An exposed stretch of β-strands poses two chemical problems for a binder: backbone groups that give up water need new hydrogen-bond partners, and the side chains between them need neighbours of matching shape and polarity. The site considered here, made largely of strands, belongs to an NPCBM/NEW2 domain-containing protein from Streptomyces, and the binder was a nanobody (VHH).

Target sequence: MNSRSSVEIALNRQCTTFSAWAGVDGLSLFTDGAVRFSVYADGQRLWQSGALGYEDPAVAVQVSLAGRKSLRLVVEQAGPGRLPTLASWADAVISCR

Starting nanobody: QVQLVETGGGLVQAGGSLRLSCAASGNTGGITRYGWYRQAPGKQRELVAAIDTDGSITYADSVQGRFTISRDNAKNAVYLQMNSLTPEDTAVYFCNAQARLSPGYKVRILYWGQGTQVTVSS

This is the structural model for those sequences.
């Protein structure tokens, strides 16, 4: 049971930036799992976090989407253990023209 | 896809009035909030007024009582009536729309117009 979630978003080359905070919610205190967050545009990885667990501070991400047709946001298991149930992209915003 | 087009900017003398219009087109069904922002030279873009689809309205303190935001749902349009203008109101004014991408992901998409210049002469 390998835990990975992703969403793909069409940008139509209309957008300029994606920003968010990547992190594990503190309510995951009783899990020892870690996750890795990744941002892809048009199949290219633009950014990736380290392995993040419940004790790690959230990590800010901001990437350019200029000229890009699609955005894919990925959260996946990063090491032994189960995927924390409360890992998420907080305050996630895509800015488009 | 949402496109926003502002009109109504221009040059006006202090004490005068302008009405800005913003027409939204495309896939507008997901929009939850419209707003007007402005950016003066050398300053950060700031909120001027916003209107949620539930009718809630917010104004910046500096424009309260002088500016009025309104919306026409049938036309997918939002307006900013600006009265008692002063030179400090000189800025590029941007229409903004906030849309929710999907209930499960909580990702917001912010759409911006290209902006319209407002210049208030003393």

All structures were predicted, and every verdict on binding came from scoring those modelled interfaces rather than from measurement. Residues are numbered sequentially along each chain, not by an antibody scheme.

In the starting model, the binder's CDR3 ran alongside the end of the target chain like an added strand. Binder R108, L110 and framework residue W112 made backbone hydrogen bonds with target A92, I94 and C96, while binder L101 and Y105 reached target I9 and V7, respectively. This design was the first lead, and each step applied script-chosen changes to the current lead.

## Step 1: V107->N/R108->Y

Binder V107 rested against target A92 and I94, and R108 bonded to the same pair through its backbone. With both replaced, the design was far inferior by the score. No reliable pose emerged, so new contacts could not be assigned. A polar amide at 107 probably suited the nonpolar surface poorly, although the two changes were not separated.

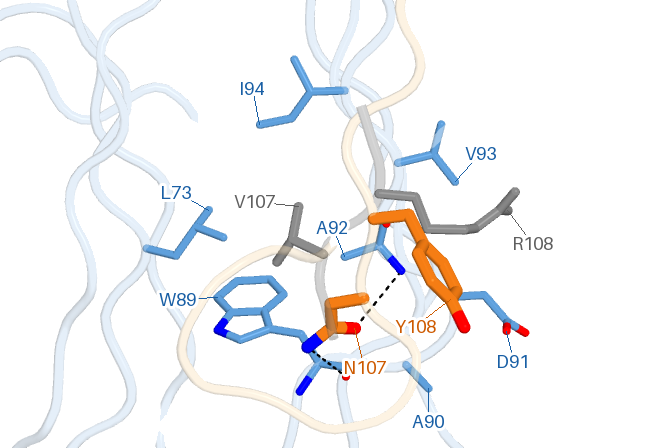
V107->N/R108->Y near target A92, V93 and I94, with old side chains gray, new ones orange and target residues blue. Dashes in these pictures mark polar contacts in a single prediction; some don't hold up in repeat predictions, and the text doesn't count them.

## Step 2: I109->T

Threonine replaced binder I109, which lay against target I94 and C96. The score placed this variant as inferior to the current lead. T109 kept only the I94 contact, and binder L101 lost touch with target I9. Threonine is β-branched like isoleucine, but its hydroxyl was probably costly to bury against these hydrophobic side chains.

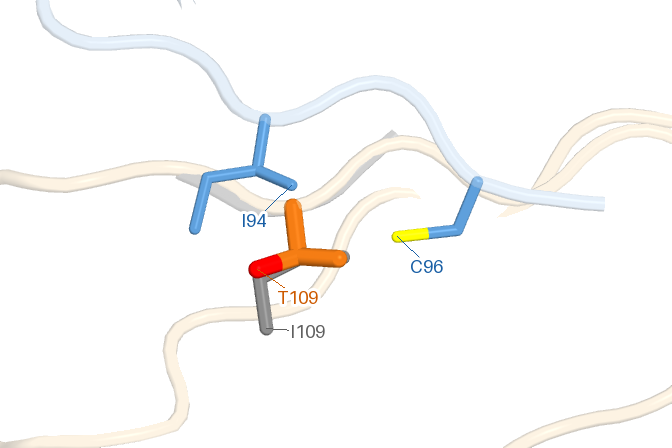
I109->T beside target I94 and C96.

## Step 3: R108->Y/L110->V

Binder R108 and L110 supplied backbone bonds to target A92, I94 and C96, and L110 also touched target V93. The double change proved inferior by the score. All those interactions survived, and binder Q1 gained a contact with target Q14, so the contacts did not explain the decline.

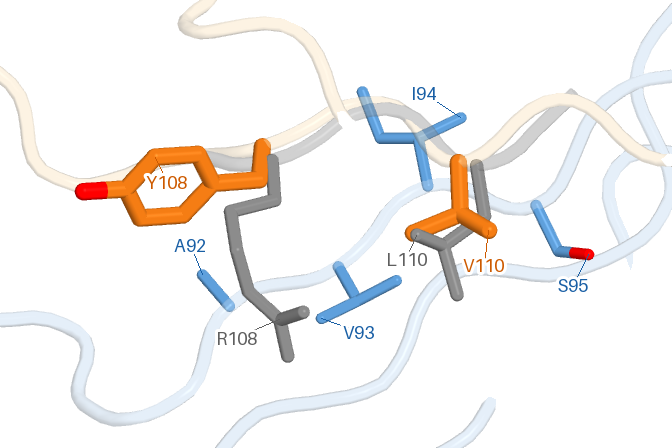
R108->Y/L110->V along target A92 to S95.

## Step 4: G104->I/Y105->W/L110->E

Binder G104 had no stable partner, Y105 touched target V7 and hydrogen-bonded to the S6 backbone, and the L110 side chain met target V93. Changing all three left the score about level, and the lead was retained.

I104 found no partner either. W105 spread over target S5, S6, V7 and W89 without the hydrogen bond, while E110 kept leucine's contacts and added packing and a hydrogen bond with target S95. Gains and losses may have cancelled.

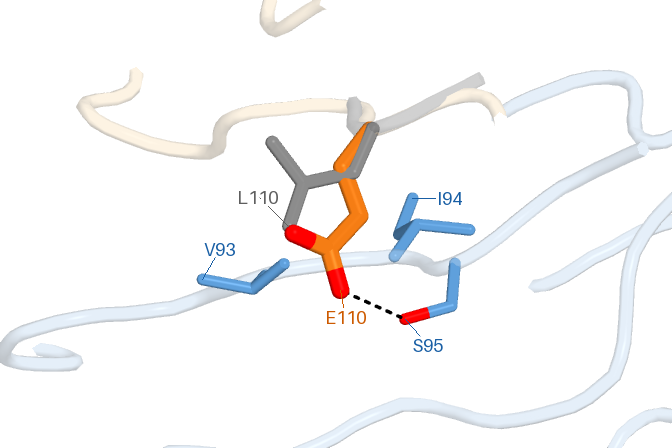
L110->E beside target V93, I94 and S95.

## Step 5: R100->Q/V107->I

Binder R100 made no lasting contact, whereas V107 sat on target A92 and I94. This design was superior by the score and became the current lead. Q100 also stayed clear of the target, and I107 kept valine's partners. Its extra carbon may have filled the hydrophobic patch more snugly, but this step alone could not apportion the credit.

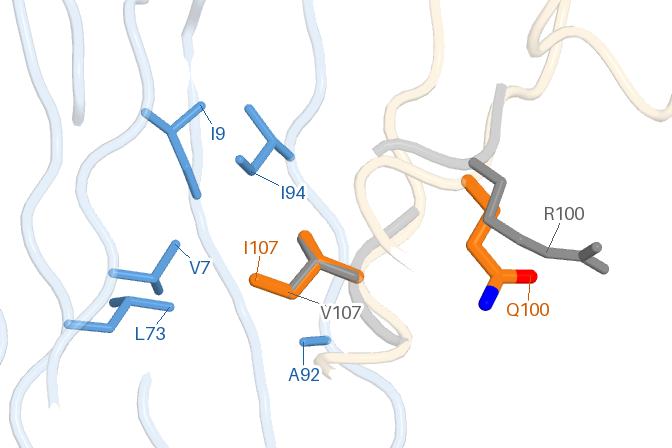
R100->Q/V107->I, with target L73, A92 and I94.

## Step 6: P103->T

Binder P103, a CDR3 residue with no consistent target contact, became threonine. The result, superior by the score, was carried forward. T103 now leaned on target V7, and binder Y105 reached target W89. Proline's ring restricts the backbone, so removing it plausibly let the loop settle closer to the target.

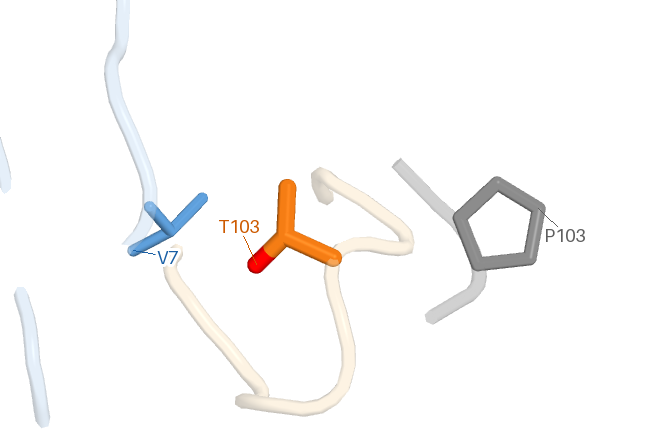
P103->T near target V7, with the old binder laid onto the new pose.

## Step 7: I109->V

Binder I109, in contact with target I94 and C96, was shortened by one carbon. By the score the two designs were comparable, and isoleucine stayed. V109 reached both partners. Because valine and threonine are similar in shape, this suggested that polarity, more than size, had caused the loss in step 2.

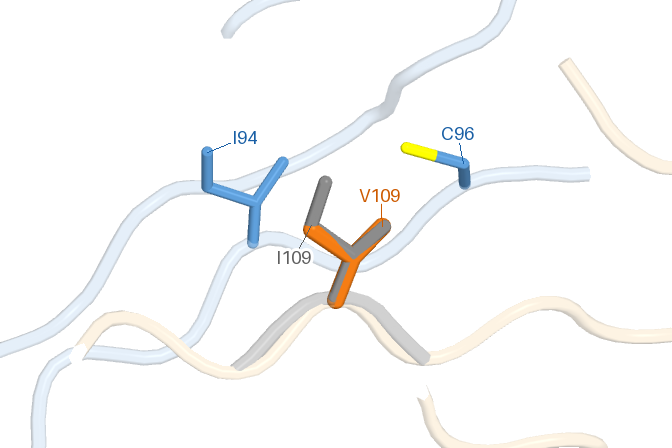
I109->V beside target I94 and C96.

## Step 8: I107->V/I109->N

Both binder isoleucines touched target I94, with I107 also meeting target A92 and I109 meeting target C96. Their replacement gave a design far inferior by the score, and the complex could not be modelled with confidence. Valine at 107 had supported a pose in the starting design, making polar N109 the likelier cause, though it was not tested alone.

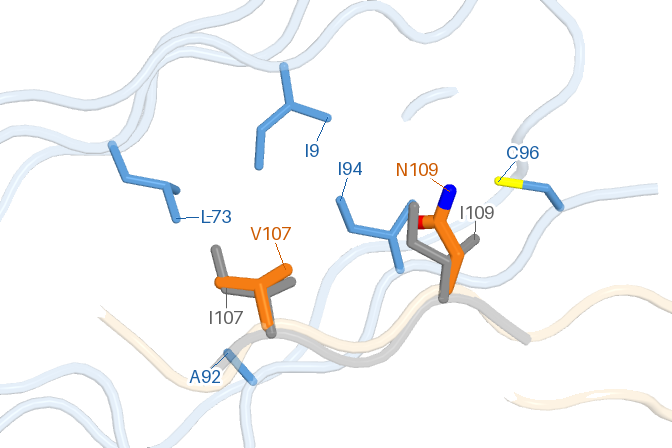
I107->V/I109->N near target A92, I94 and C96.

## Step 9: Y105->W/L110->A

In the current lead, binder Y105 lay on target V7 and W89, and L110 on target V93. The score hardly moved, so neither change was kept. W105 added target S5, S6, L73, V75 and S88, and binder I107 also reached L73. A110 preserved the backbone bonds but lost V93, which may have offset any benefit from the larger ring.

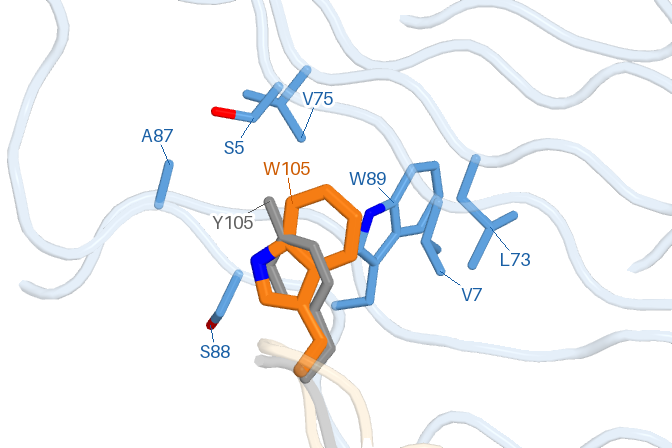
Y105->W among target V7, L73, V75 and W89.

## Step 10: Q100->R/Y105->W/L110->A

The same changes, at the binder positions facing target V7, W89 and V93, were joined by a return to arginine at the noncontacting position 100. Again the design was on a par with the current lead. W105 and A110 behaved as before, and R100 engaged nothing. The apparent indifference of position 100 pointed to I107 as the likelier source of the gain in step 5.

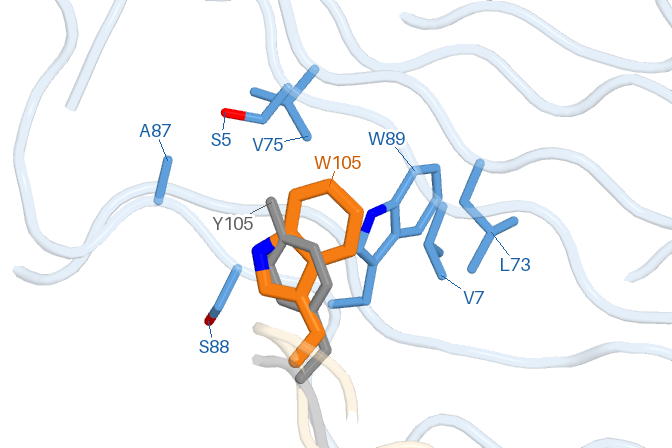
Y105->W, with target S5, V7, S88 and W89.

## Step 11: Y105->I/L110->S

This step removed the binder ring lying on target V7 and W89 and the leucine covering target V93. Neither superior nor inferior by the score, the variant was set aside. I105 kept both partners, whereas S110 retained only its backbone bonds. Binder Q1 and I109 lost target N12 and I94, respectively. An aliphatic group could apparently stand in for tyrosine here.

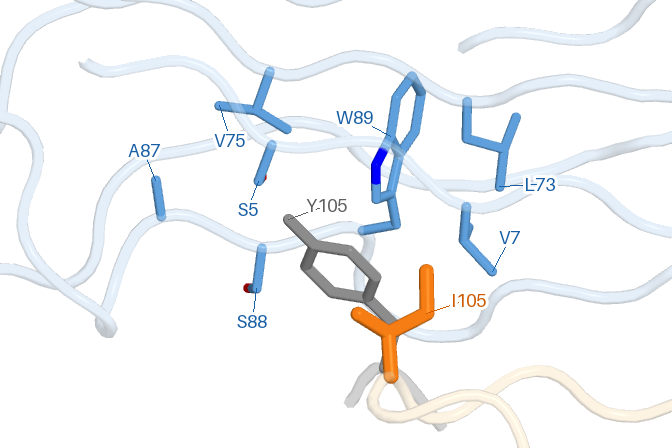
Y105->I near target V7 and W89.

## Step 12: T103->R/R108->N/I109->V

Binder T103 touched target V7, R108 met target V93 besides making its backbone bonds, and I109 contacted target I94 and C96. The outcome was essentially a tie, leaving the lead in place.

R103 still reached V7, and N108 kept the backbone bonds without the V93 contact. V109 only grazed its partners, and binder Q1 left target N12. Main-chain pairing needs no particular side-chain group, which may explain the tolerance at 108.

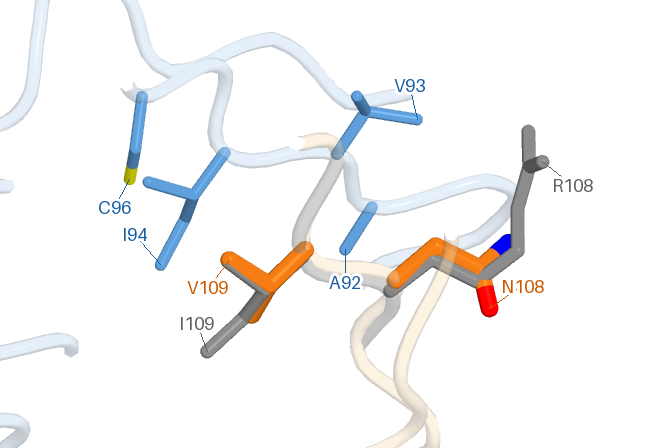
R108->N/I109->V along target A92, V93, I94 and C96.

## Step 13: G104->I/Y105->W/L110->E

The changes of step 4 were applied to a lead now carrying Q100, T103 and I107. Binder G104 still lacked a partner, Y105 touched target V7 and W89, and L110 touched target V93. This time the design was superior by the score, and it became the current lead.

I104 now met target V7, and W105 nestled among target S5, S6, V7, L73, V75, S88 and W89. E110 kept V93 and the backbone bonds. The intervening changes had probably positioned the loop so that both larger residues could pack. Tryptophan alone could not be credited, since it had made the same contacts in steps 9 and 10 without a gain.

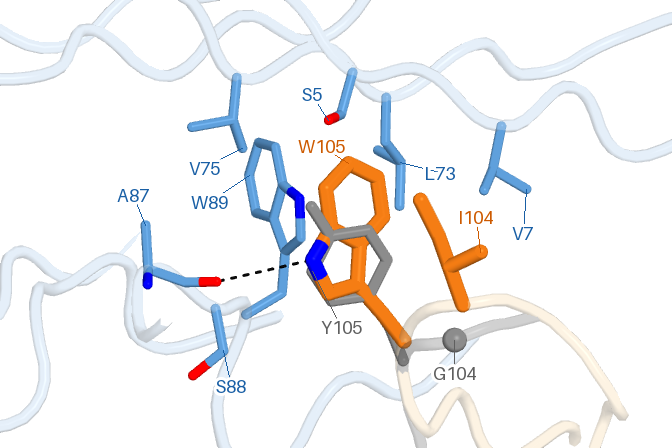
G104->I/Y105->W among target V7, L73, V75 and W89.

## Step 14: G29->S/T32->I/I109->V

Binder G29 and T32, in CDR1, lay outside the interface, and I109 now touched only target I94. The score showed no real difference, and the changes were dropped. S29 and I32 remained unengaged, while V109 met target I94 and C96, consistent with the earlier tolerance of valine.

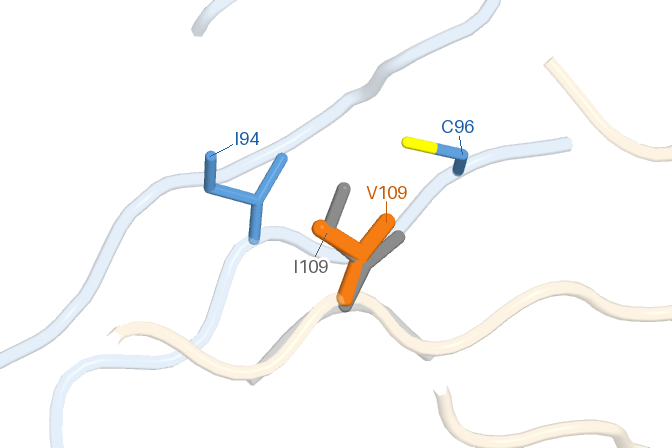
I109->V, with target I94 and C96.

## Step 15: G30->S/T32->I/I109->V

Serine went instead to binder G30, which like T32 had no regular partner, and I109 on target I94 was again shortened. This variant roughly matched the current lead without replacing it. V109 touched target I94 and C96, and binder E110 picked up target S95. The new CDR1 residues made no stable contact and presumably contributed little.

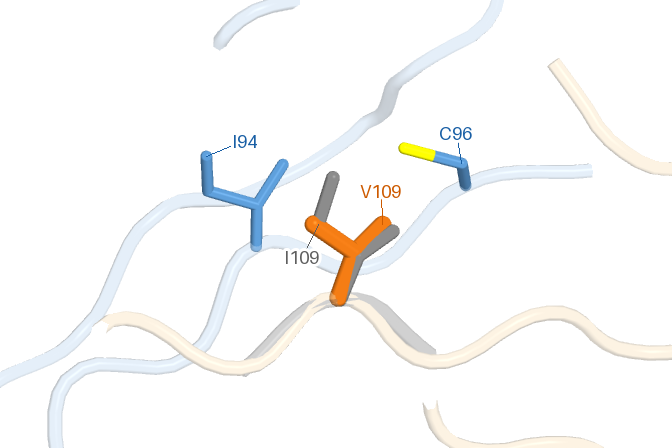
I109->V next to target I94 and C96.

## Step 16: W105->M

Methionine replaced binder W105, which bridged target S5, S6, V7, L73, V75, S88 and W89. By the score, this single change was far inferior. M105 merely brushed V7 and W89, and binder T103 and I104 both came away from target V7. The broad, rigid indole seemed to anchor the surrounding loop in a way that a flexible hydrophobic chain could not.

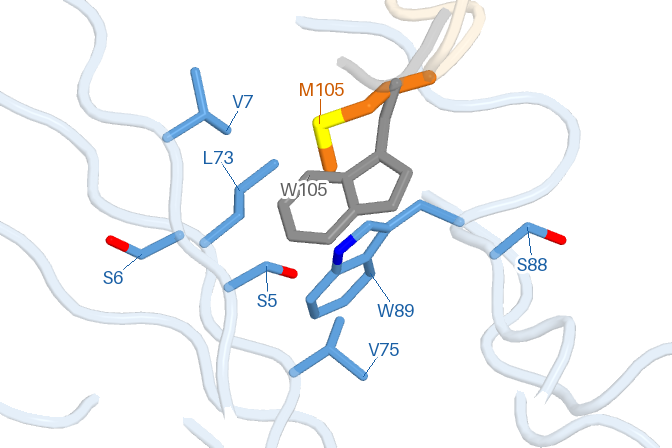
W105->M among target V7, L73, V75 and W89.

## Step 17: I104->P/W105->Y

Binder I104, on target V7, became proline, and W105, reaching from V7 to target L73, V75 and W89, reverted to tyrosine. The pair was inferior by the score. P104 scarcely reached V7. Y105 kept V7 and W89 and hydrogen-bonded to target S5, but covered less of the site. The smaller ring, proline's backbone constraint or both may have been responsible.

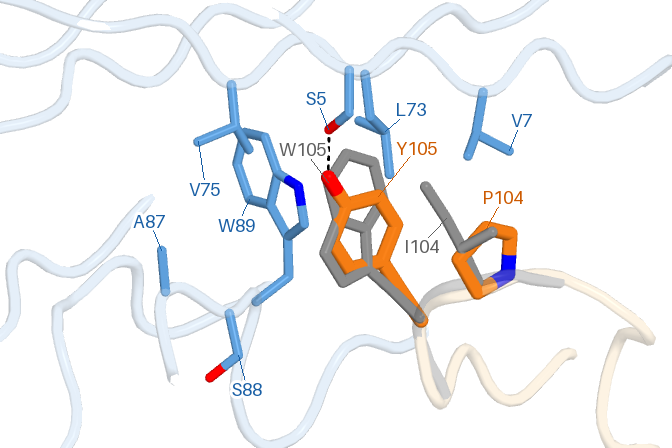
I104->P/W105->Y near target S5, V7 and W89.

## Step 18: L101->F/E110->L

Binder L101 rested on target I9, while E110 touched target V93 and paired with the backbone of target I94 and C96. Changing them produced an inferior design by the score. F101 added target V7, and L110 kept glutamate's contacts, so no lost interaction accounted for the result. Added bulk at 101 and lost polarity at 110 both remained possible causes.

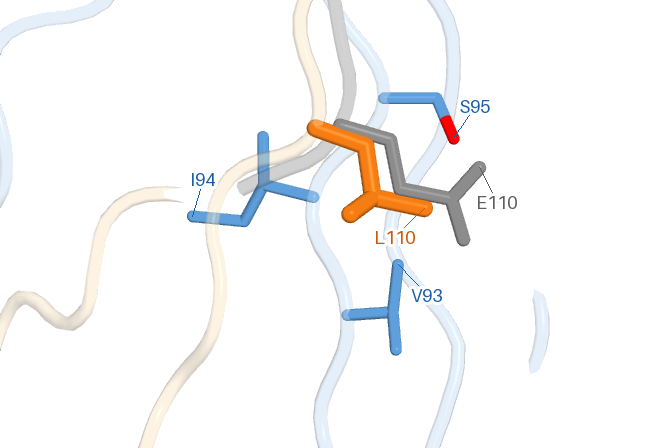
E110->L beside target V93, I94 and S95.

## Step 19: W105->Q/I109->V

Glutamine replaced binder W105 in the patch around target V7 and W89, and valine replaced I109 on target I94. The variant came out far inferior by the score. Q105 only skimmed W89, and binder T103 and I104 again lost V7. V109 met target I94 and C96, and binder E110 gained packing and a hydrogen bond with target S95. As valine at 109 had been tolerated repeatedly, loss of the indole was the probable cause.

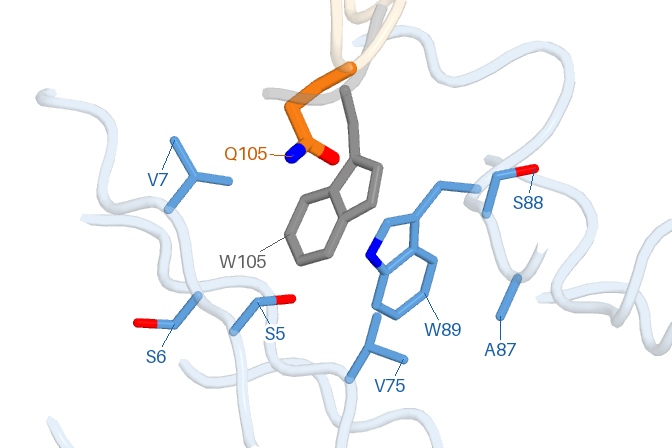
W105->Q near target V7, V75 and W89.

## The resulting design

The best design overall came from step 13 and carried R100->Q/P103->T/G104->I/Y105->W/V107->I/L110->E. It was far superior to the start by the score, with a confidently predicted interface.

Final nanobody: QVQLVETGGGLVQAGGSLRLSCAASGNTGGITRYGWYRQAPGKQRELVAAIDTDGSITYADSVQGRFTISRDNAKNAVYLQMNSLTPEDTAVYFCNAQAQLSTIWKIRIEYWGQGTQVTVSS

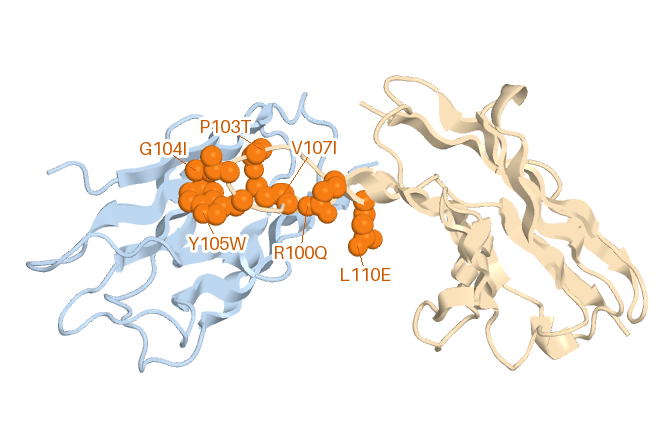
The whole final complex, with the target pale blue, the binder pale orange and side chains that differ from the start as orange spheres.

The predictions favored a binder that paired its backbone at 108, 110 and 112 with target A92, I94 and C96, flanked by nonpolar side chains: isoleucine at 107, and isoleucine or valine at 109. Binder L101 on target I9 and Y111 on target C96 were retained but never varied alone. Side chains at 108 and 110 appeared more permissive, although the best design had glutamate at 110 and the Y108/V110 combination was disfavored.

The predictions also favored tryptophan at binder 105, set among target V7, L73, V75 and W89, with binder T103 and I104 covering V7. The set of changes that introduced it paid off only after nearby positions had changed, while the CDR1 changes offered no evident help. For predicted binding, the things to avoid were polar residues at 107 or 109, proline at 103 and possibly 104, and a slender, flexible side chain in place of W105.